Side-chain changes in a minibinder against a clostridial NlpC/P60 protein

The binder covers a surface of the NlpC/P60 domain-containing protein from Clostridium sp. that is built largely from loops, with contributions from strands and helices. Tryptophan and tyrosine rings lie there among arginines and aspartates. All structures and binding effects described here are computed, and none has been measured.

Target sequence, possibly one domain of the protein: MTQYVSNGSTSSNRPSRGGSGDSNVIAPPNASGSSIVGYAYKFLGVPYQWGGNGPNTFDCSGLTRYVYAANGINLPRVAQDQMNKGTPVSNPQPGDLVFFGSGGYAYHVGIYVGNNSYLHAPQDNEVVKISPMSRHDYIGARRY

Starting sequence of the 76-residue helical binder: DEKEAEKKLKELMEKNPEKLKGLLEELEKVGDKGGYDIFHKYFGDLLKNEKEEKKVFRPFVKFYKRYKKEKKKLQQ

Co-folded model of the target and the binder:
């Protein structure tokens, strides 16, 4: 229970923390709103919901679709189709999509943000957050 | 509109028992992570478009919650 305040901060769609005002070393997160990663950071803390399309709730592929649409790129609705359409990359760069699944089917997707981490809508009863990519079910990355 | 979505869902489940079985088993395995994506995997090609799929998915969520609750009671 040491994290008691975390259970009550549901609606704090806090602005991305990238902004101390100086340019960050990985600048895209704090650049103008044309950056996929910078825009995605605006949704940290937004609740996950099955079938969520944004901006009030997201599921995994709903979040990526919503973020990419603001950058002029129309993604398919589900993770597997997003993976099928994107260009494979072996070493993701910030903004690339990273996929998780089994048996060749992607059931989860997020946006790579650097440092072996990705931003995603993780699961029911959680909020959009950044997580490490150290997952056994990682199956690849795609670039649009 | 909601009644029509429930009717369509019922038809899908009744006509596709093996797909329904696979859908439910995979949702239990994946947990709360990929609900819409897994629904699409099994039933997406049986629906006309994304608009219809979204509509049918809503009653499916309600069905699944009931399904989980009833399954938990049977495991007592």
């Amino acid at each position: 229970m040491t994290q008691y305040v975390s259970n009550g901060s549901t609606s704090s769609n806090r602005p991305s923390r990238g902004g101390s005002g100086d340019s960050n070393v990985i600048a895209p997160p704090n650049a103008s709103g044309s950056s996929i990663v910078g825009y995605a950071y605006k949704f940290l803390g937004v609740p996950y919901q099955w079938g969520g399309n944004g901006p009030n709730t997201f599921d995994c592929s709903g979040l990526t679709r919503y973020v990419y649409a603001a950058n002029g790129i129309n993604l398919p609705r589900v993770a597997q189709d997003q993976m099928n359409k994107g260009t494979p990359v072996s070493n993701p760069q910030p903004g690339d999509l990273v996929f998780f699944g089994s048996g060749g089917y992607a059931y989860h997707v997020g946006i790579y943000v650097g440092n072996n981490s990705y931003l995603h809508a993780p699961q029911d009863n959680e909020v959009v957050k950044i997580s490490p990519m150290s997952r056994h079910d990682y199956i690849g990355a795609r670039r649009y | 509109d909601e009644k029509e979505a429930e009717k369509k869902l019922k038809e899908l489940m009744e006509k596709n028992p093996e797909k329904l079985k696979g859908l439910l088993e995979e949702l239990e395995k994946v947990g709360d992570k990929g609900g819409y994506d897994i629904f699409h995997k099994y039933f997406g090609d049986l629906l006309k478009n994304e608009k219809e799929e979204k509509k049918v998915f809503r009653p499916f969520v309600k069905f699944y919650k009931r399904y989980k609750k009833e399954k938990k009671k049977l495991q007592q």

In the starting model, the binder's second and fourth helices meet target Trp50, its third helix runs past target Val78 and Tyr105, and the loop ahead of that helix reaches target Gln123 and Asp124. Each step makes one or more changes to the binder and is compared with the parent sequence, the best design up to that point.

The first step, K41I/V61E/Y64F, is predicted to weaken binding. Ile41 in the third helix still touches target Tyr105, while Glu61 and Phe64 in the fourth helix lie against target Trp50. Binder Glu26 gains a hydrogen bond to that tyrosine and binder Asp37 loses one. Placing a carboxylate against the tryptophan may be costly, but the three effects cannot be separated.

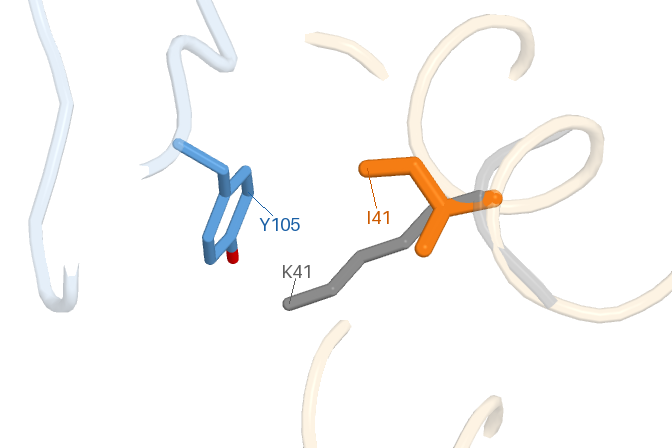
K41I beside target Tyr105, with the old side chain in gray, the new one in orange and the target in blue. Here and below, any dashes link polar atoms that lie close in one sampled model; the text goes by what most predictions agree on, which may be fewer bonds.

With L27M/K33W/Y64I, predicted affinity decreases. Met27 in the second helix and Ile64 both preserve contact with target Trp50. In the loop, Trp33 spreads across target His108, His120, Pro122, Gln123 and Arg135, exchanging the lysine's backbone hydrogen bond with target Tyr48 for a bond to Gln123. The broader contact does not translate into a better design, and no single change can be blamed.

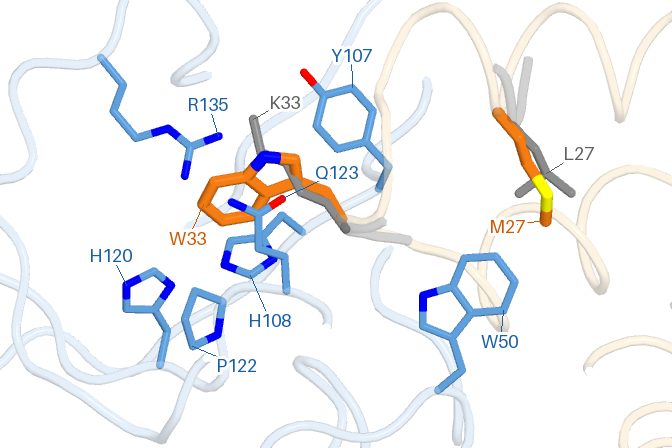
K33W and L27M with target residues including Trp50, His108, Pro122 and Arg135.

The combination K33A/G35A/F57M is inferior by the score. Ala33 forms a backbone hydrogen bond with target His108 but gives up the lysine's contacts. Ala35 meets target Trp50, and Met57 in the fourth helix keeps that ring while losing target Gly51. Salt bridges appear elsewhere, but binder Asp32 loses its backbone bond to Trp50, so a disturbed loop is one possible cause.

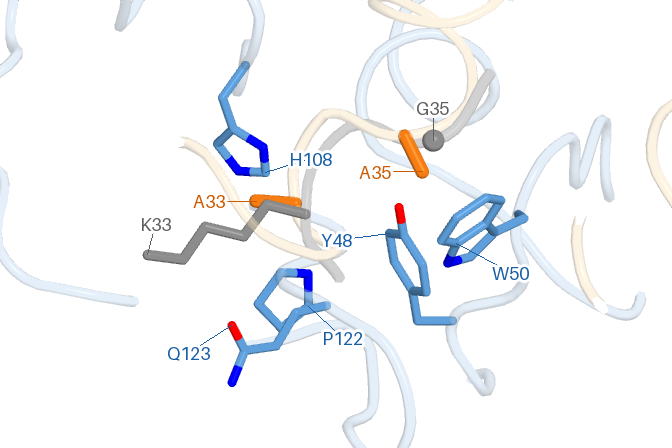
K33A and G35A near target Tyr48, Trp50 and His108.

K41T alone is expected to give a much weaker binder. In the parent, Lys41 rests against target Tyr105; with threonine, no reliable bound arrangement emerges. A short, branched side chain may be a poor substitute for lysine along the ring, although there are no dependable new contacts to confirm this.

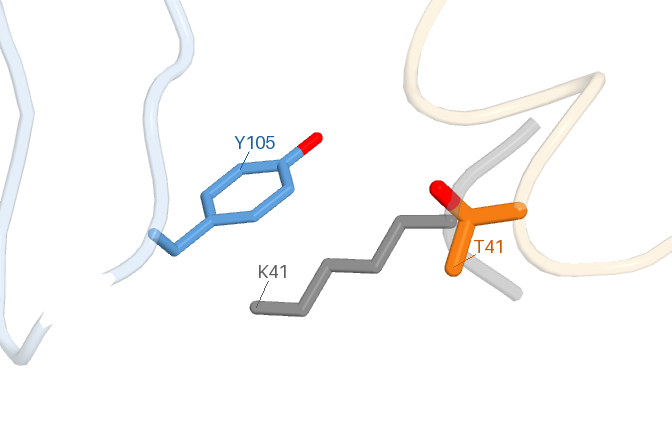
K41T and target Tyr105.

Predicted binding is weaker with Y36Q. Tyr36, in the third helix, contacts target Gly51, Arg77 and Val78. Glutamine keeps Gly51 and hydrogen bonds to Arg77 but loses Val78. The broad face of a ring probably suits this patch better than a flexible amide does.

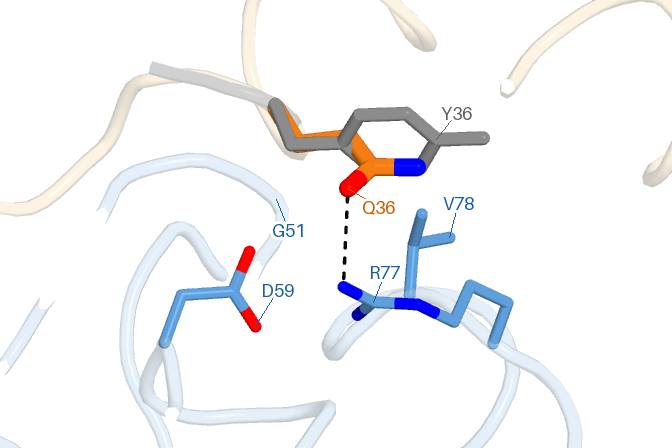
Y36Q among target Gly51, Arg77 and Val78.

K33H leaves predicted affinity about the same. Histidine retains the backbone bond with target Tyr48, adds a hydrogen bond to target Gln123 and removes a positive charge from the vicinity of target Arg135. These apparently favorable differences bring no clear gain, and the parent is retained.

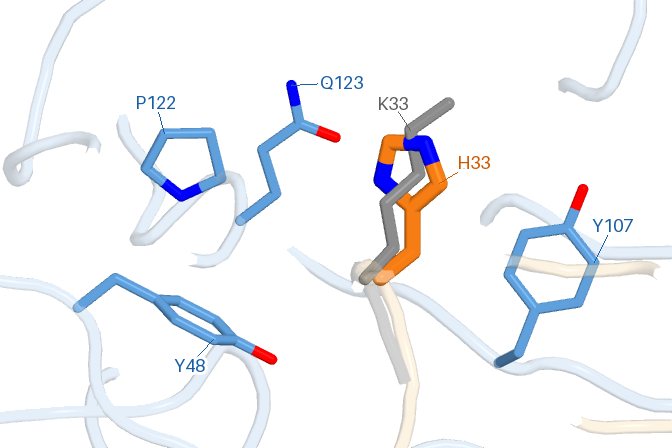
K33H with target Tyr48, Pro122 and Gln123.

After K33L/I38F/F57Y, predicted affinity decreases sharply. The changes affect the loop beside target Gln123, the third helix at target Tyr105 and the fourth helix at target Trp50. The complex can no longer be modelled with confidence, so contacts cannot show whether the larger rings or the leucine are responsible.

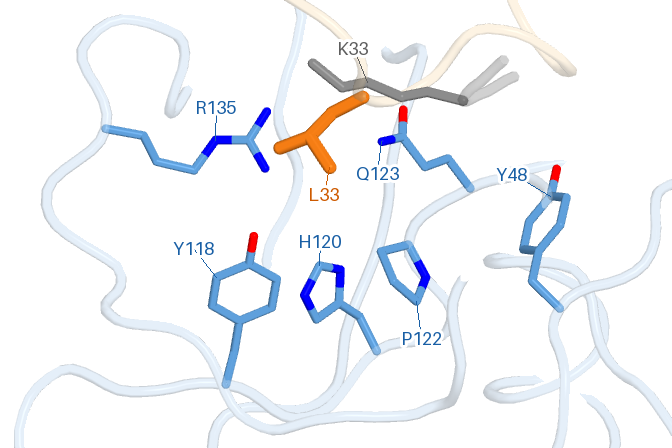
K33L near target Tyr48, Gln123 and Arg135.

K54Q is predicted to strengthen binding. Lys54, in the fourth helix, sits close to the like charge of target Arg65. Neutral glutamine removes that pairing and hydrogen bonds to target Asn53, and both effects plausibly contribute. This design becomes the parent sequence.

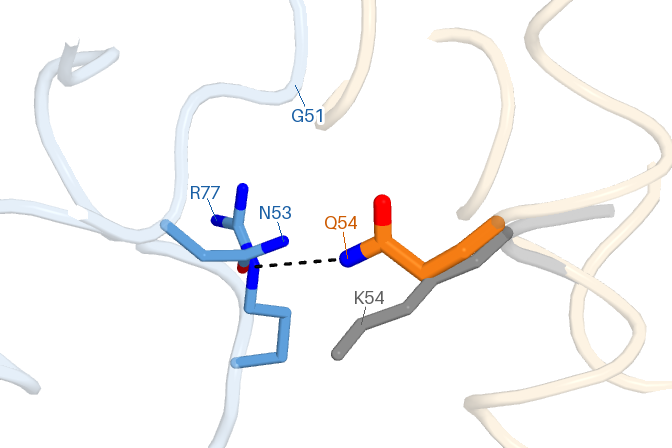
K54Q beside target Gly51, Asn53 and Arg77.

With E50L, predicted binding is weaker. Binder Glu50, one helical turn from Gln54, forms a salt bridge with target Arg65 and leans against target Arg77. Leucine keeps only the latter contact, which suggests that nonpolar bulk alone does not replace an acid beside these arginines.

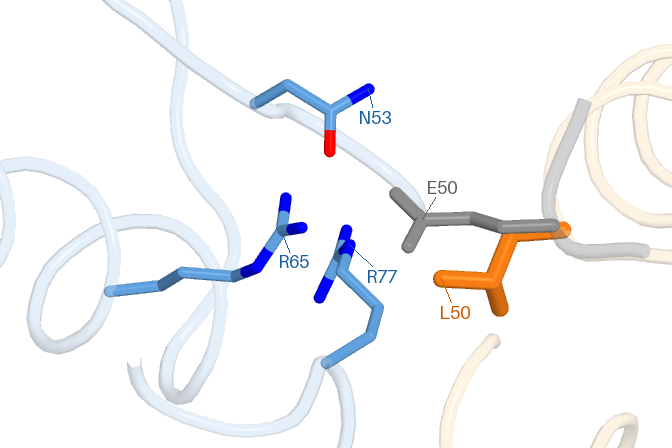
E50L with target Asn53, Arg65 and Arg77.

K41E causes a large decrease in predicted affinity. Glutamate still touches target Tyr105 and even hydrogen bonds to it, but binder Ile38 loses its contact with the same ring. These differences hardly explain the size of the effect. Taken with the threonine result, it suggests that lysine's length, its positive charge or both matter here.

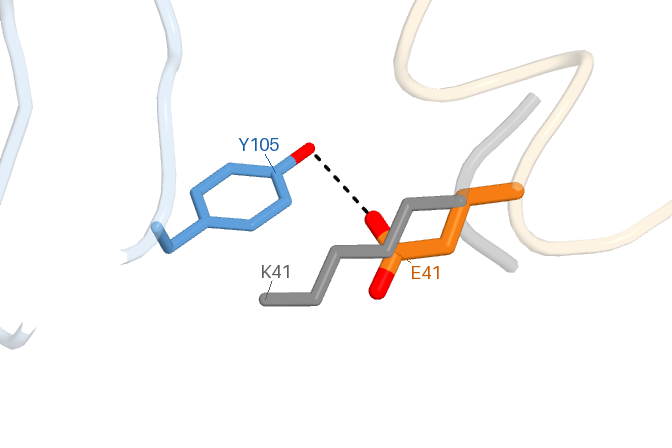
K41E and target Tyr105.

L27M/D32E/E50Q is about level with the parent by the score and is not carried forward. Met27 stays against target Trp50. Glu32 trades the aspartate's bonds with target Tyr48 and Trp50 for a backbone-to-backbone bond with target Asp124. Gln50 loses the salt bridge to target Arg65, while binder Lys65 gains one to Asp124 and the loop's hydrogen bonds rearrange. Gains and losses may cancel.

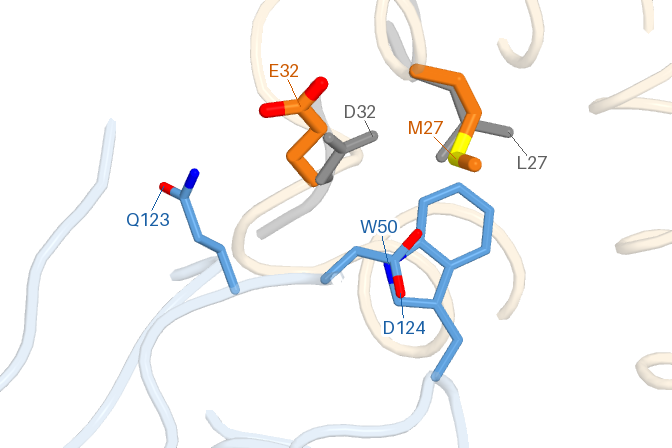
D32E and L27M with target Trp50, Gln123 and Asp124.

The D37S variant is expected to be a weaker binder. Asp37, in the third helix, hydrogen bonds to target Ser61 and the backbone of target Ala79 and touches target Val78, although it lies near the like charge of target Asp59. Serine removes that charge, keeps a backbone bond with target Tyr105 and touches target Tyr107, but loses Ser61, Val78 and Ala79. It is probably too short to serve this polar site.

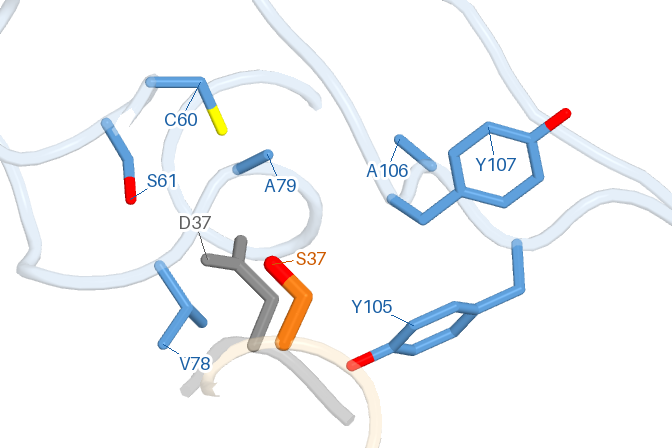
D37S among target Ser61, Val78, Ala79, Tyr105 and Tyr107.

With K33M/D37N/R58K, predicted affinity increases, and all three changes enter the parent sequence. Met33 gives up the bond with target Tyr48 and lies against target Tyr107, His108 and Arg135 without lysine's charge. Asn37, like serine, sheds the charge near target Asp59, loses target Ser61 and touches Tyr107, but it preserves the bond to the target Ala79 backbone. Binder Ile38 also reaches Tyr107, whereas position 58 has no consistent target contact before or after. Relief of charge repulsion is a plausible explanation, though no change is isolated.

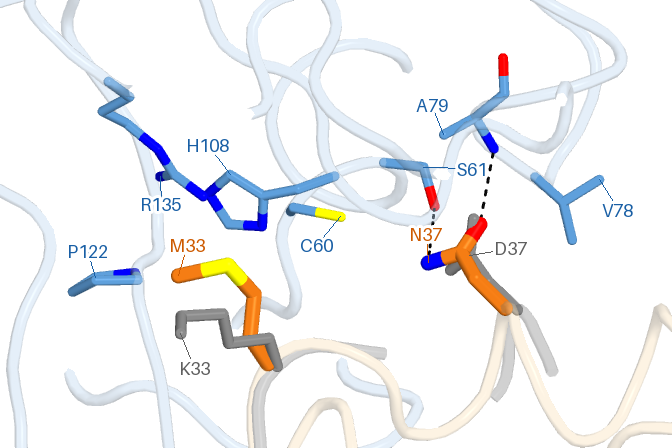
D37N and K33M with target residues including Ser61, Ala79, His108 and Arg135.

D32F is predicted to weaken binding. Phenylalanine keeps this loop position's backbone bonds with target Tyr48 and Trp50, adds contact with the tryptophan and removes the negative charge beside target Asp124. The contacts do not account for the loss; a bulky nonpolar group may simply suit the loop poorly.

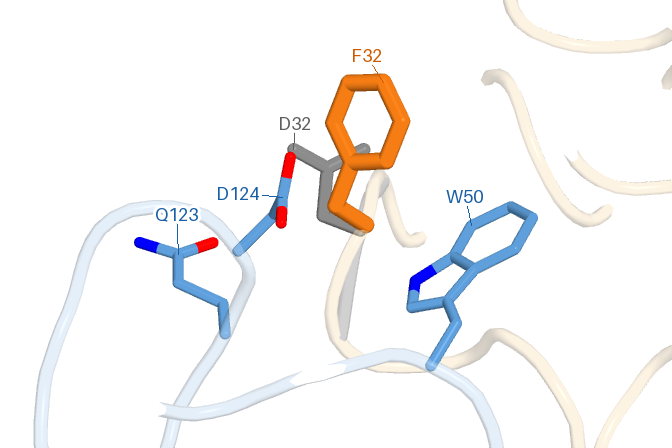
D32F near target Trp50, Gln123 and Asp124.

Predicted binding is stronger with F57L, which joins the parent sequence. Leucine stays against target Trp50 but releases target Gly51, whose backbone now hydrogen bonds to binder Gln54. Binder Glu50 gains a salt bridge with target Arg77, and binder Met33 a backbone bond with target His108. Some contacts lapse, including binder Tyr36 with target Val78 and binder Asp32 with Trp50. The compact leucine may let the fourth helix settle more favorably, though methionine, in an earlier combination, brought no overall gain.

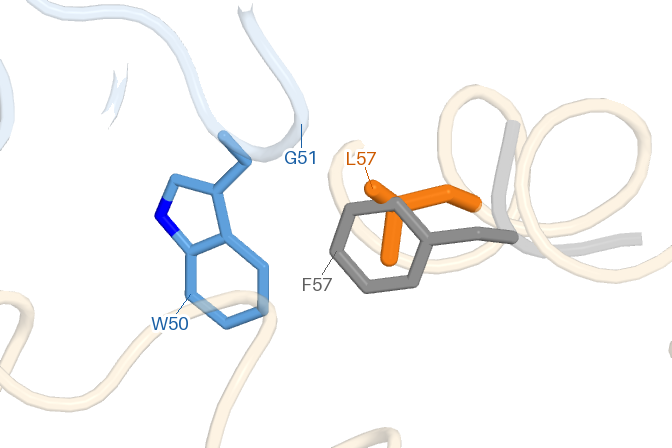
F57L beside target Trp50 and Gly51.

D32G/G35P/L57F is inferior by the score. Gly32 only grazes target Gln123 and loses the aspartate's contacts with target Tyr48 and Asp124. Pro35 meets target Trp50, while binder Leu27 leaves it, and Phe57 regains target Gly51. Reversing the favorable leucine change probably contributes, and glycine and proline may also alter the loop's shape.

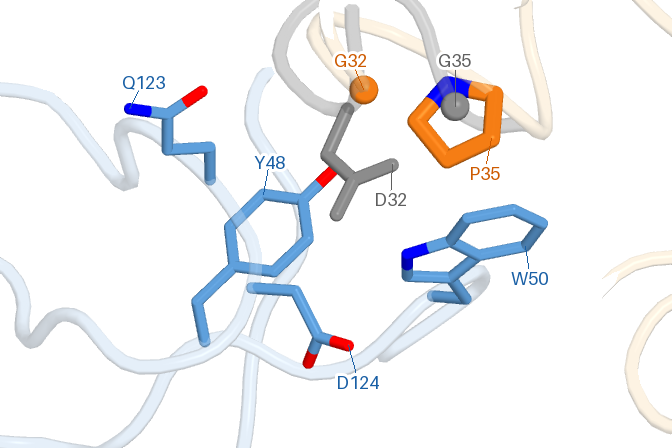
D32G and G35P with target Tyr48, Trp50, Gln123 and Asp124.

Y36F makes little difference to predicted binding, so the parent keeps tyrosine. Phenylalanine contacts target Gly51 and Arg77 as before and also reaches target Val78. Together with the glutamine result, this suggests that the ring matters and the hydroxyl is dispensable.

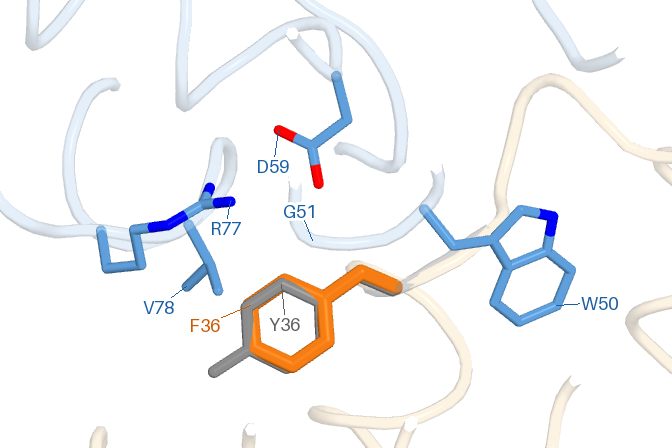
Y36F among target Gly51, Arg77 and Val78.

With M33Q, predicted affinity is essentially unchanged, and methionine stays. Glutamine remains against target His108, loses the backbone bond with it, and hydrogen bonds to target Arg135 and the backbone of target Pro122. Neighboring binder Asp32 shifts from target Tyr48 and Asp124 to Gln123. The site appears to accept a long neutral side chain, whether polar or not.

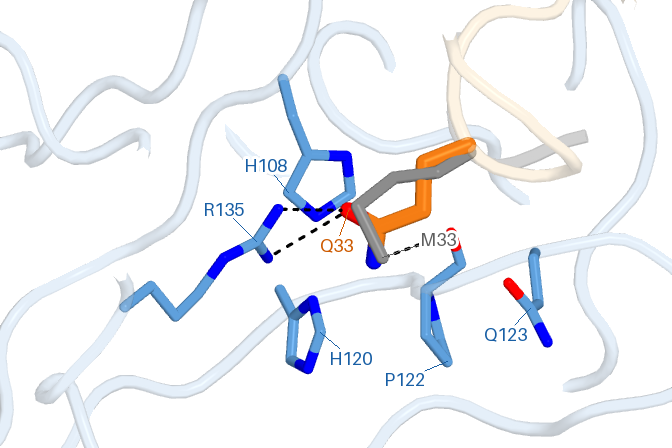
M33Q with target His108, Pro122 and Arg135.

The best design overall carries K33M/D37N/K54Q/F57L/R58K. It is expected to be a much stronger binder than the starting design, and its interface is modelled with confidence.

Final sequence: DEKEAEKKLKELMEKNPEKLKGLLEELEKVGDMGGYNIFHKYFGDLLKNEKEEQKVLKPFVKFYKRYKKEKKKLQQ

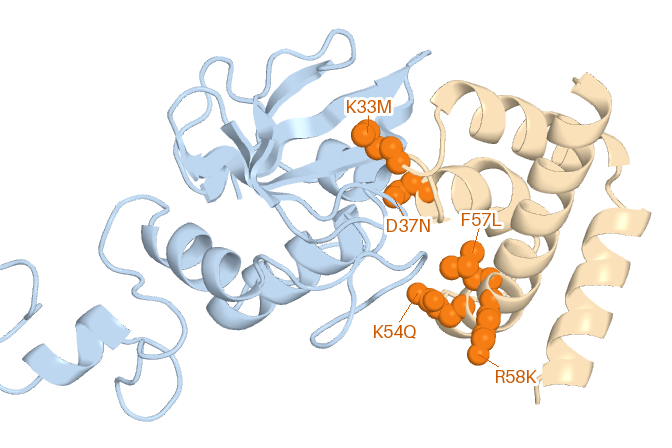
The final complex, with the target in pale blue, the binder in pale orange and the side chains that differ from the start as orange spheres.

The predictions favor a binder that surrounds target Trp50 with hydrophobic side chains, here Leu27, Leu57, Phe60, Val61 and Tyr64, with leucine preferred to phenylalanine at 57. Binder position 36 needs an aromatic ring against target Gly51 and Arg77. Binder Val30 and Ile38 cover target Tyr107, and His40 covers target Val78. Lysine is the favored residue at binder position 41, against target Tyr105, where threonine and glutamate carry the largest predicted penalties of any single changes.

Around these contacts, the predictions favor matched charges and neutral hydrogen-bonding groups. Binder Glu50 pairs with target Arg65 and Arg77, binder Lys65 pairs with target Asp124, and position 54 does better with glutamine than with lysine. Position 37 appears to need a side chain that can hydrogen bond to the target Ala79 backbone, as asparagine and aspartate do, while position 33 accepts methionine or glutamine beside target His108 and Arg135. The choices to avoid are serine at 37, glutamine at 36, leucine at 50 and phenylalanine at 32. The last shows that removing a like charge or adding a contact does not by itself ensure stronger predicted binding.